# Side-chain swaps in a minibinder against a STAS/SEC14 domain-containing protein

The target was a STAS/SEC14 domain-containing protein from Chromatiales.

Target sequence: MPAVFESVLDGTLVFRVSGKLHADDFLSAWHAGEEQIREEGSICILVIYDGFEGWDDDLIGEVSNPGFMEEQDDLIEKIAVVGEERWREPTELFMLKGLRKAAVEYFEPGQESLARAWLEA

Starting binder sequence: SLEELQDEFLPNLDEDVREALSKGFKRNDKVIERFYERARSFIREIRKLFRERGLSEFSPDEKYLIASAAREFFMVYIYLIKILEEQ

Computed backbone of the complex, before any changes:
């Protein structure tokens, strides 16, 4: 099953990702983020892995041009990801943890409430 | 400096992987393990540099290069995971 944009809650974009993340899913999420930033001035992001199987090969080609880093990256305040431990390191790399302004934190399965509380702090 | 770190790691990182892949990696090959450790060390040093100097001390062009380097490592990283999982 593909990644699915789930909702917007009080300035936080919520995504649920199942199966492999494809390039068009990622670009759709990026466009949703741009739209929310236009409306609110900044955003937080919550990603929930639900049967996540990793990233599709075509995603490599689509994100090789780092458009998402150019104009609006500094307006992302926090990114929380909830998922299995096997995906922590590659996810933190994908989200550029420690290499961008946004705070990025990875939470274990069952810690969604903790992740949401951290995003609100 | 950031430029020296990028010049040292970025060209060799991409070329080393492409060369190893063209020769047909075997699972748990020492070349894959060494490449993985070199890439992890590179990212760790970049994170340390950002922590010590602060993100505002880098120009937009420098931030772009750093993000591009991290993305190159990520792309190679998921490709290596995929190779290891194809059995």
């Amino acid at each position: 099953m593909p990644a699915v944009f789930e909702s917007v809650l009080d300035g936080t974009l919520v995504f649920r990702v199942s199966g492999k993340l494809h390039a068009d899913d990622f670009l759709s999420a990026w466009h949703a983020g741009e739209e929310q930033i236009r409306e609110e001035g900044s955003i937080c992001i919550l990603v929930i892995y639900d049967g996540f199987e990793g990233w599709d090969d075509d995603l490599i080609g689509e994100v090789s041009n780092p458009g998402f880093m150019e104009e609006q990256d500094d307006l992302i305040e926090k990114i929380a990801v909830v998922g299995e431990e096997r995906w922590r390191e590659p996810t933190e790399l994908f989200m550029l943890k420690g290499l961008r302004k946004a705070a990025v934190e990875y939470f274990e399965p069952g810690q969604e409430s903790l992740a949401r509380a951290w995003l609100e702090a | 400096s950031l430029e020296e770190l990028q010049d040292e790691f970025l060209p060799n990182l991409d070329e080393d992987v492409r060369e190893a892949l063209s020769k047909g990696f075997k699972r748990n090959d020492k070349v894959i393990e060494r490449f993985y450790e070199r890439a992890r060390s590179f990212i760790r040093e970049i994170r340390k540099l950002f922590r010590e100097r602060g993100l505002s001390e880098f120009s937009p062009d420098e931030k772009y290069l750093i993000a591009s380097a991290a993305r190159e490592f990520f792309m190679v990283y998921i490709y290596l995971i995929k190779i290891l999982e194809e059995q």

All structures and binding outcomes described here were computed, and none was measured.

## Phe50 to Tyr and Ile81 to Met

Under Phe50 to Tyr and Ile81 to Met, predicted binding was better than in the starting design. On binder helix 2, Tyr50 kept the phenylalanine's contact with target Leu99 but not Gly98. On helix 3, Ile81 had made no consistent contact, whereas the longer Met81 reached target Trp87 and Pro90. This added nonpolar packing may have helped, although neither swap was tested alone. The variant became the current lead.

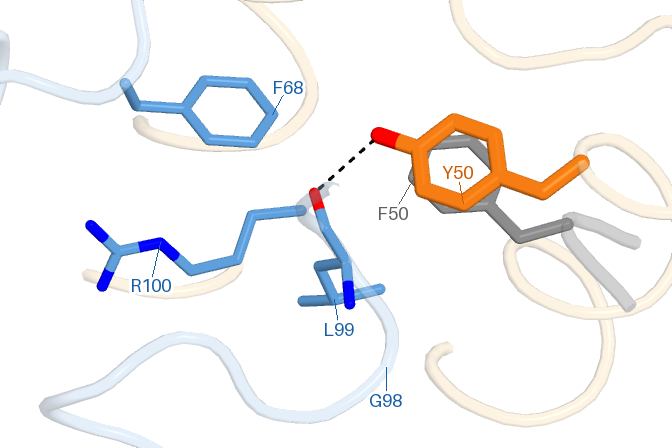
Phe50 to Tyr near target Gly98, Leu99 and Arg100, with the old side chain gray, the new one orange and target residues blue. Here and below, any dashes link polar atoms that lie close in one sampled model; the discussion ignores those that don't recur across predictions.

## Pro60 to Lys and Ala67 to Gln

When Pro60 to Lys and Ala67 to Gln were introduced into helix 3, modelled binding held roughly steady. Binder residue 60 only grazed the target in either form. Ala67 had rested against target Phe68, while Gln67 met target Leu96 and hydrogen-bonded to the Leu99 backbone. Binder Lys63 and Tyr64 lost contacts, perhaps offsetting the gains. The current lead was retained.

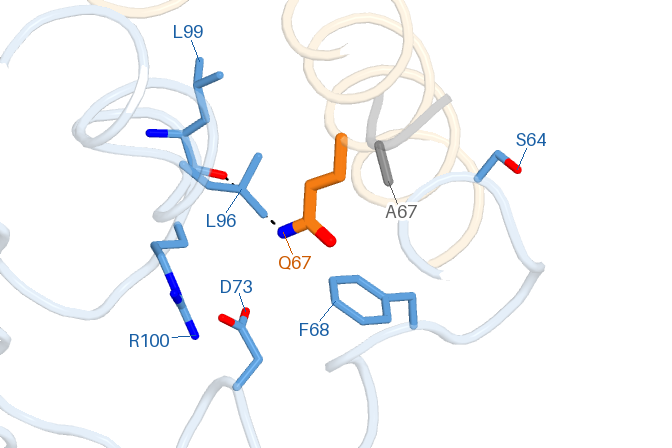
Ala67 to Gln, with target Phe68, Leu96 and Leu99.

## Tyr64 to Ile and Phe74 to Glu

In the variant with Tyr64 to Ile and Phe74 to Glu, predicted binding was far weaker than in the current lead, and no reliable bound arrangement emerged. Tyr64 had lain against target Met69, and Phe74 among target Trp55, Pro90, Leu93 and Phe94. Burying a carboxylate in such a hydrophobic site would be costly, a plausible but unisolated cause. Both swaps were discarded.

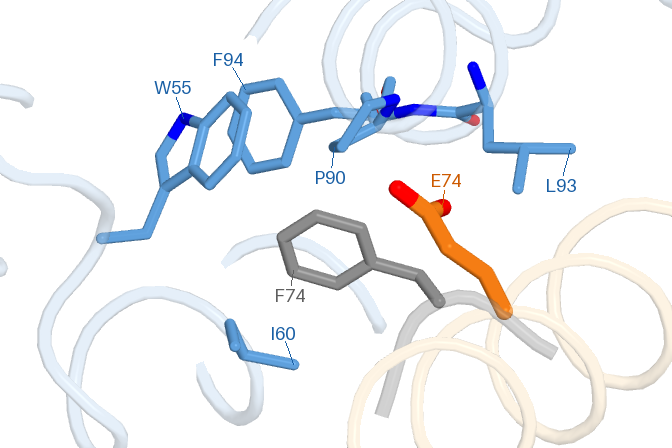
Phe74 to Glu, with target Trp55, Pro90, Leu93 and Phe94.

## Ile46 to Leu and Pro60 to Lys

Ile46 to Leu and Pro60 to Lys, modelled together, appeared to enhance binding. Leu46, on helix 2, touched target Leu99 more lightly than isoleucine had, and Lys60, like proline, only brushed target Met69. New packing arose elsewhere, joining binder Arg40, Arg47 and Tyr50 to target Glu89, Leu99 and Arg100, respectively. The swapped residues' own contacts did not explain the gain. This variant became the current lead.

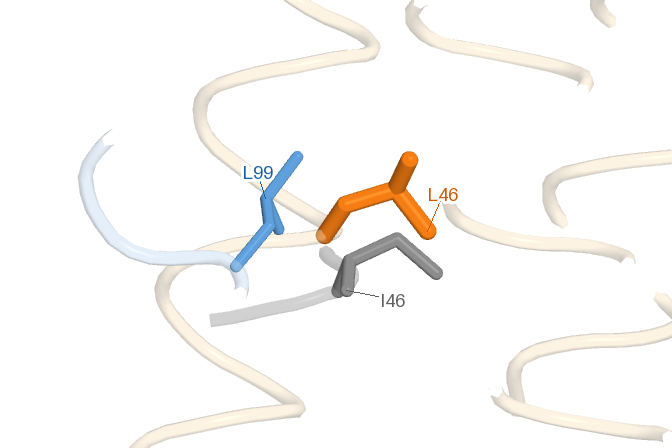
Ile46 to Leu beside target Leu99.

## Leu49 to Val and Tyr77 to Trp

According to the prediction, Leu49 to Val and Tyr77 to Trp made the binder worse at holding the target. Binder position 49 had no stable contact either way. On helix 3, Trp77 preserved packing against target Glu89, Pro90 and Leu93 but lacked the tyrosine's hydrogen bond to Glu89, while binder Phe73 lost target Leu93. These losses may have mattered, and neither swap was kept.

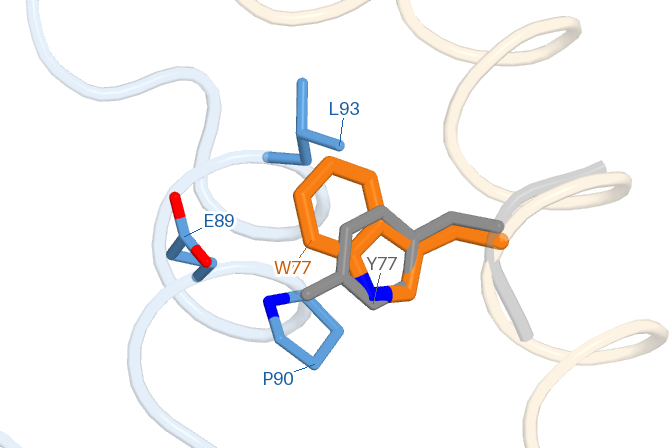
Tyr77 to Trp, with target Glu89, Pro90 and Leu93.

## Arg47 to Lys and Phe74 to Thr

Under Arg47 to Lys and Phe74 to Thr, computed binding was much worse. Lys47 reproduced the arginine's hydrogen bond to the target Lys97 backbone and its packing on Gly98 and Leu99. Thr74 gained a hydrogen bond to the target Phe94 backbone but lost Pro90, and binder Phe73 parted from target Leu93. A small polar side chain probably filled the site poorly, though Lys47 could also have contributed. The current lead stood.

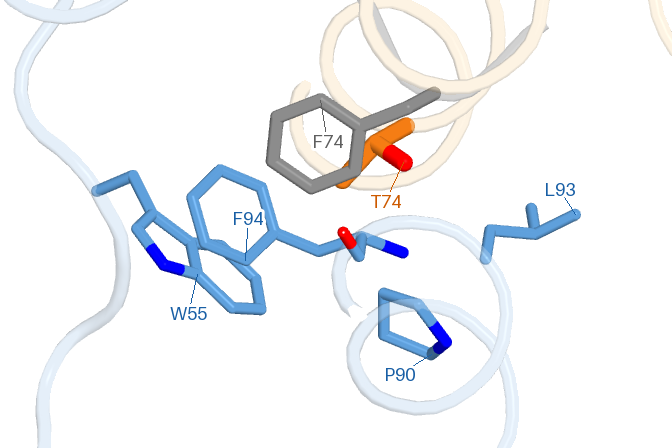
Phe74 to Thr, with target Trp55, Pro90, Leu93 and Phe94.

## Tyr50 to Trp, Lys63 to Met and Arg71 to His

When Tyr50 to Trp, Lys63 to Met and Arg71 to His were introduced, predicted binding declined sharply. Trp50 retained target Leu99 and Arg100. Met63 packed against target Met69, where lysine had only skimmed Phe68. His71, replacing an arginine without steady contacts in this lead, met target Val63, Ser64 and the Ile60 backbone. However, binder Phe73 lost target Leu93 and binder Ile78 lost target Ile60, suggesting that peripheral gains could not replace central packing. The variant was set aside.

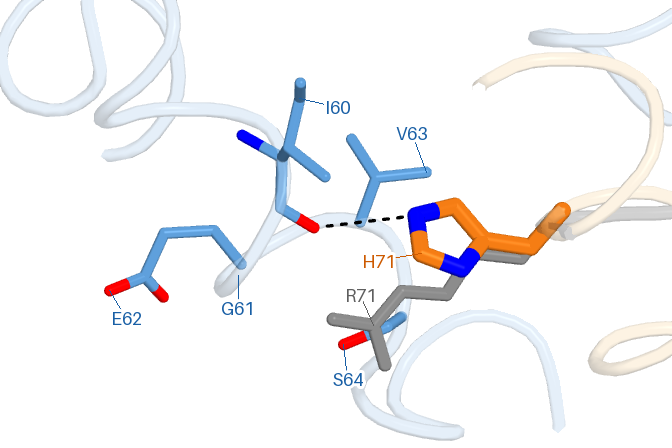
Arg71 to His beside target Ile60, Val63 and Ser64.

## Tyr50 to Phe, Ala70 to Leu and Glu85 to Gly

With Tyr50 to Phe, Ala70 to Leu and Glu85 to Gly, the modelled association was weaker than in the current lead. Phe50 kept target Leu99 but lost Arg100. Leu70 packed against target Leu96 and Leu99, which alanine had scarcely reached, while binder Ile66 lost that Leu99 contact. Gly85 removed a salt bridge to target Arg86 and may have loosened the end of helix 3. The effects could not be separated, and no swap was kept.

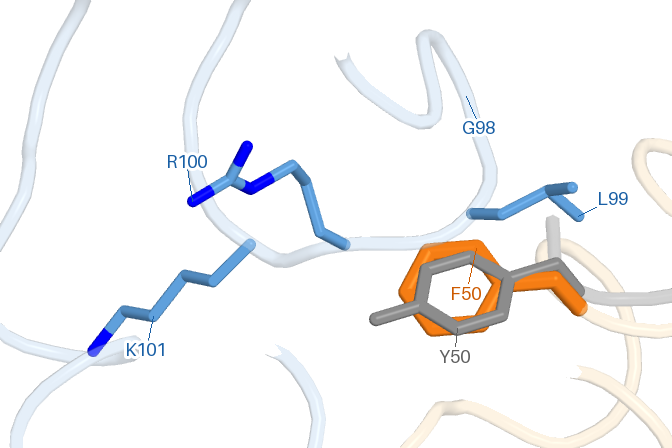
Tyr50 to Phe, with target Gly98, Leu99, Arg100 and Lys101.

## Tyr64 to Arg

Tyr64 to Arg, modelled alone, appeared to impair binding. The arginine formed a salt bridge with target Glu70 in place of the ring's packing against Met69, which binder Ala67 now touched. An ion pair near solvent often yields little because both charges must shed water, so the aromatic contact was probably worth more. Tyr64 was retained.

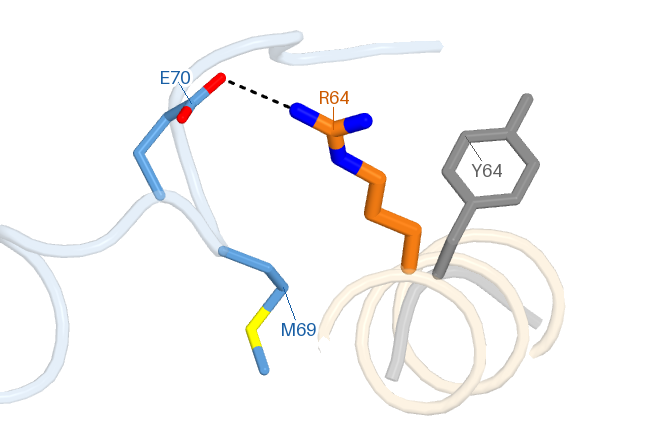
Tyr64 to Arg, with target Met69 and Glu70.

## Asn12 to Ala, Ser56 to Asp and Ile78 to Val

Asn12 to Ala, Ser56 to Asp and Ile78 to Val together made the binder better at holding the target in the prediction. Position 12, in helix 1, and position 56, in a loop, made no lasting target contact before or after. The shorter Val78 kept target Trp55 and Ile60 but gave up Pro90. The contacts left the improvement unexplained. All three swaps were carried into the current lead.

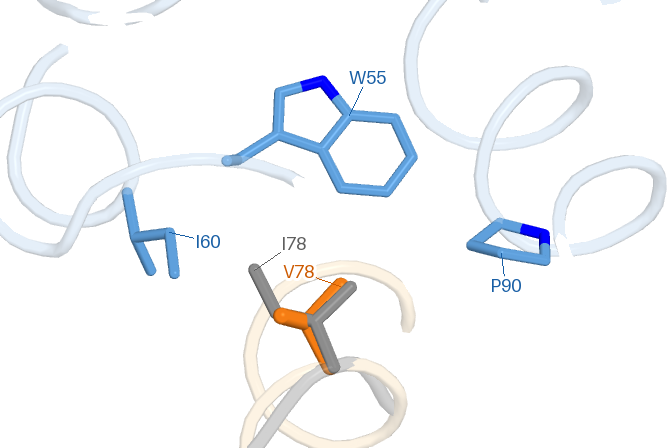
Ile78 to Val, with target Trp55, Ile60 and Pro90.

## Arg40 to Tyr and Phe73 to His

Under Arg40 to Tyr and Phe73 to His, predicted binding was far worse, and the binder could not be placed with confidence. Arg40, on helix 2, had formed a salt bridge with target Glu89, and Phe73 had covered target Leu93. Tyrosine lacks the charge and histidine is more polar than phenylalanine, so either could have been responsible. Both were rejected.

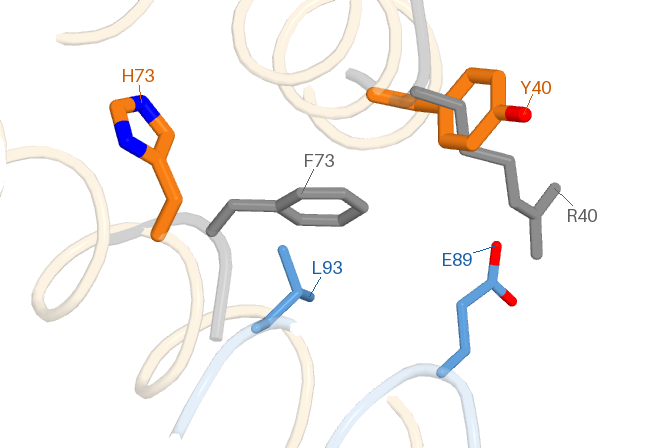
Arg40 to Tyr and Phe73 to His, with target Glu89 and Leu93.

## Ile66 to Leu, Phe73 to Thr and Phe74 to Met

When Ile66 to Leu, Phe73 to Thr and Phe74 to Met entered the current lead, computed binding declined. Leu66 and Thr73 kept only marginal contact with target Leu99 and Leu93, respectively. Met74 preserved the phenylalanine's partners and added target Ile60, which binder Val78 lost. New polar contacts from binder Lys60 and Arg71 apparently did not compensate for thinner hydrophobic packing. The variant was dropped.

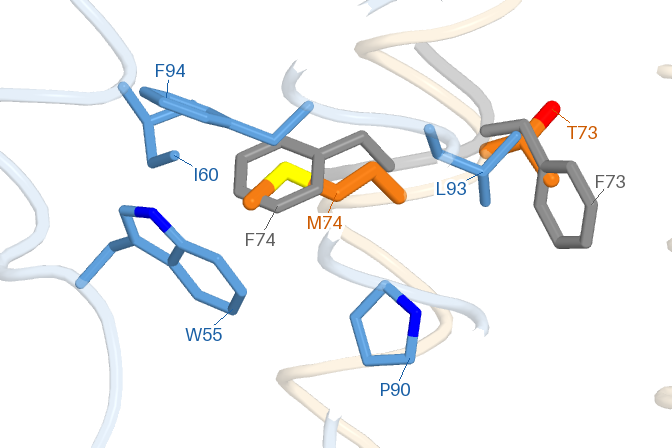
Phe74 to Met and Phe73 to Thr, with target Trp55, Ile60, Pro90, Leu93 and Phe94.

## Arg40 to Tyr and Arg71 to Gln

In the variant with Arg40 to Tyr and Arg71 to Gln, predicted binding was much weaker than in the current lead. Tyr40 still lay against target Glu89, without the salt bridge. Gln71 touched target Val63 as arginine had in this lead, and binder Val78 lost target Ile60. Both Tyr40 variants had fared badly, implicating the missing charge without isolating it. Both arginines stayed.

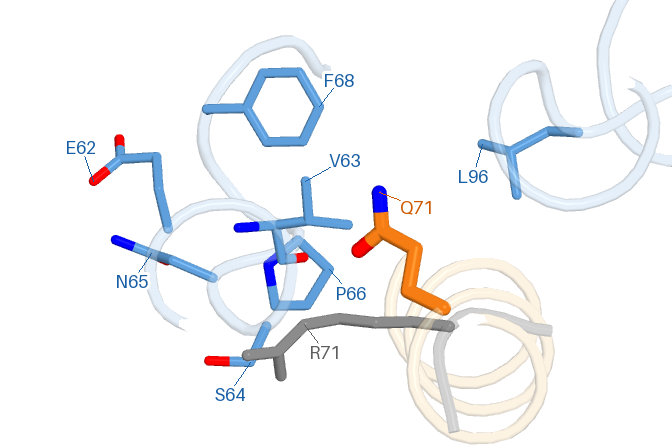
Arg71 to Gln near target Val63, Ser64 and Phe68.

## Arg47 to Glu and Phe73 to Leu

Modelled together, Arg47 to Glu and Phe73 to Leu appeared to impair binding severely. Glu47 kept target Gly98 but lost Leu99 and the hydrogen bond to the Lys97 backbone, as expected if a carboxylate faced a carbonyl oxygen. Leu73, although hydrophobic, no longer held target Leu93. Either loss could have contributed, and the current lead was unchanged.

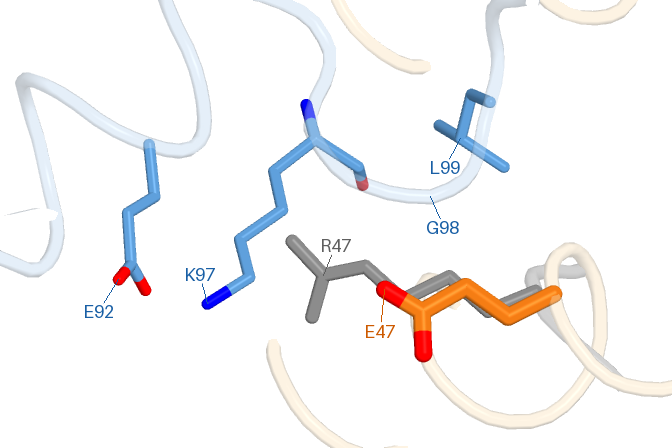
Arg47 to Glu, with target Glu92, Lys97, Gly98 and Leu99.

## Tyr77 to Trp

According to the prediction, Tyr77 to Trp alone made the binder worse at holding the target. Trp77 still touched target Glu89 but lost the hydrogen bond to it and the contact with Pro90. As in the earlier Trp77 variant, binder Phe73 lost target Leu93. The larger ring, lacking a hydroxyl, seemed both to forfeit a polar contact and to disturb its neighbour. Tyrosine was kept.

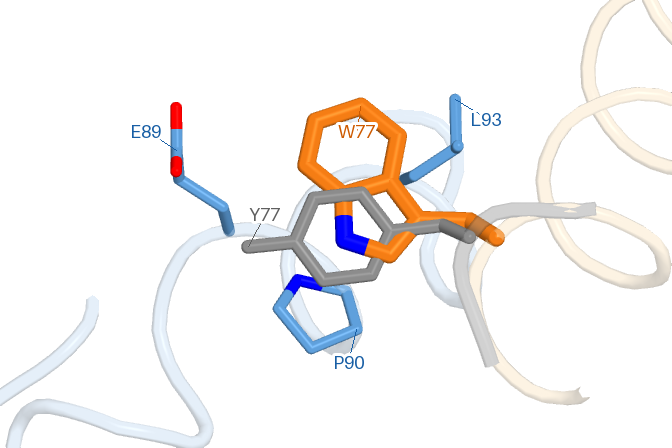
Tyr77 to Trp, with target Glu89, Pro90 and Leu93.

## Leu55 to Pro

Under Leu55 to Pro, predicted binding was better. In the loop between binder helices 2 and 3, proline gave up the leucine's contact with target Arg100. Binder Tyr50, however, gained packing against target Gly98 and a hydrogen bond to the Lys101 backbone. A stiffer loop or the vacated space may have let the tyrosine settle more closely. The swap was kept.

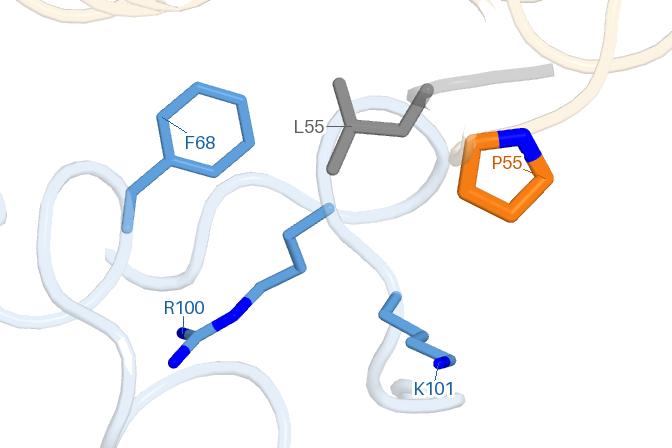
Leu55 to Pro near target Arg100 and Lys101.

## The final design and the target's preferences

The Leu55 to Pro variant was the best overall, with a confidently modelled interface and far better predicted binding than the starting design. It also carried Ala12, Leu46, Tyr50, Asp56, Lys60, Val78 and Met81.

Final binder sequence: SLEELQDEFLPALDEDVREALSKGFKRNDKVIERFYERARSFIRELRKLYRERGPDEFSKDEKYLIASAAREFFMVYVYLMKILEEQ

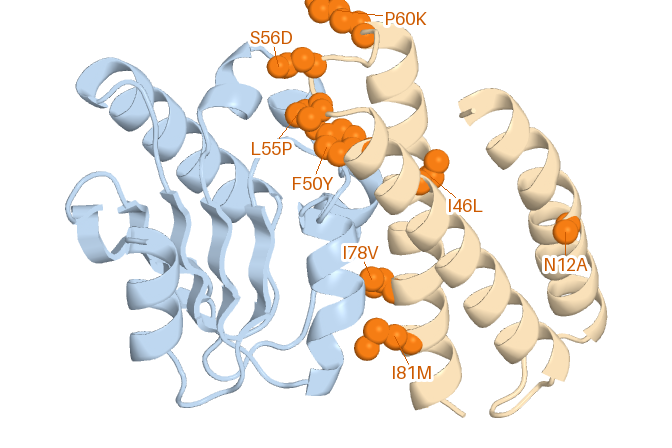
The final complex, with the target pale blue, the binder pale orange and side chains that differ from the start as orange spheres.

The predictions favored large hydrophobic side chains at the centre, with binder Phe74 among target Trp55, Pro90, Leu93 and Phe94, and binder Phe73 on Leu93. Binder Val78 and Met81 extended this surface to target Ile60 and Trp87. Around it, they favored binder Arg40 and Tyr77 at target Glu89, binder Tyr64 on target Met69, and binder Arg47 and Tyr50 hydrogen-bonding to the backbone of the target's Lys97 to Lys101 loop, with proline at binder position 55. Binder Lys82 and Glu85 supplied salt bridges to target Asp57 and Arg86.

Single swaps argued against arginine at binder position 64 and tryptophan at 77. Combined swaps argued, less directly, against smaller or polar residues at 73 and 74, replacement of the arginines at 40, 47 and 71, and new edge contacts gained at the expense of central packing.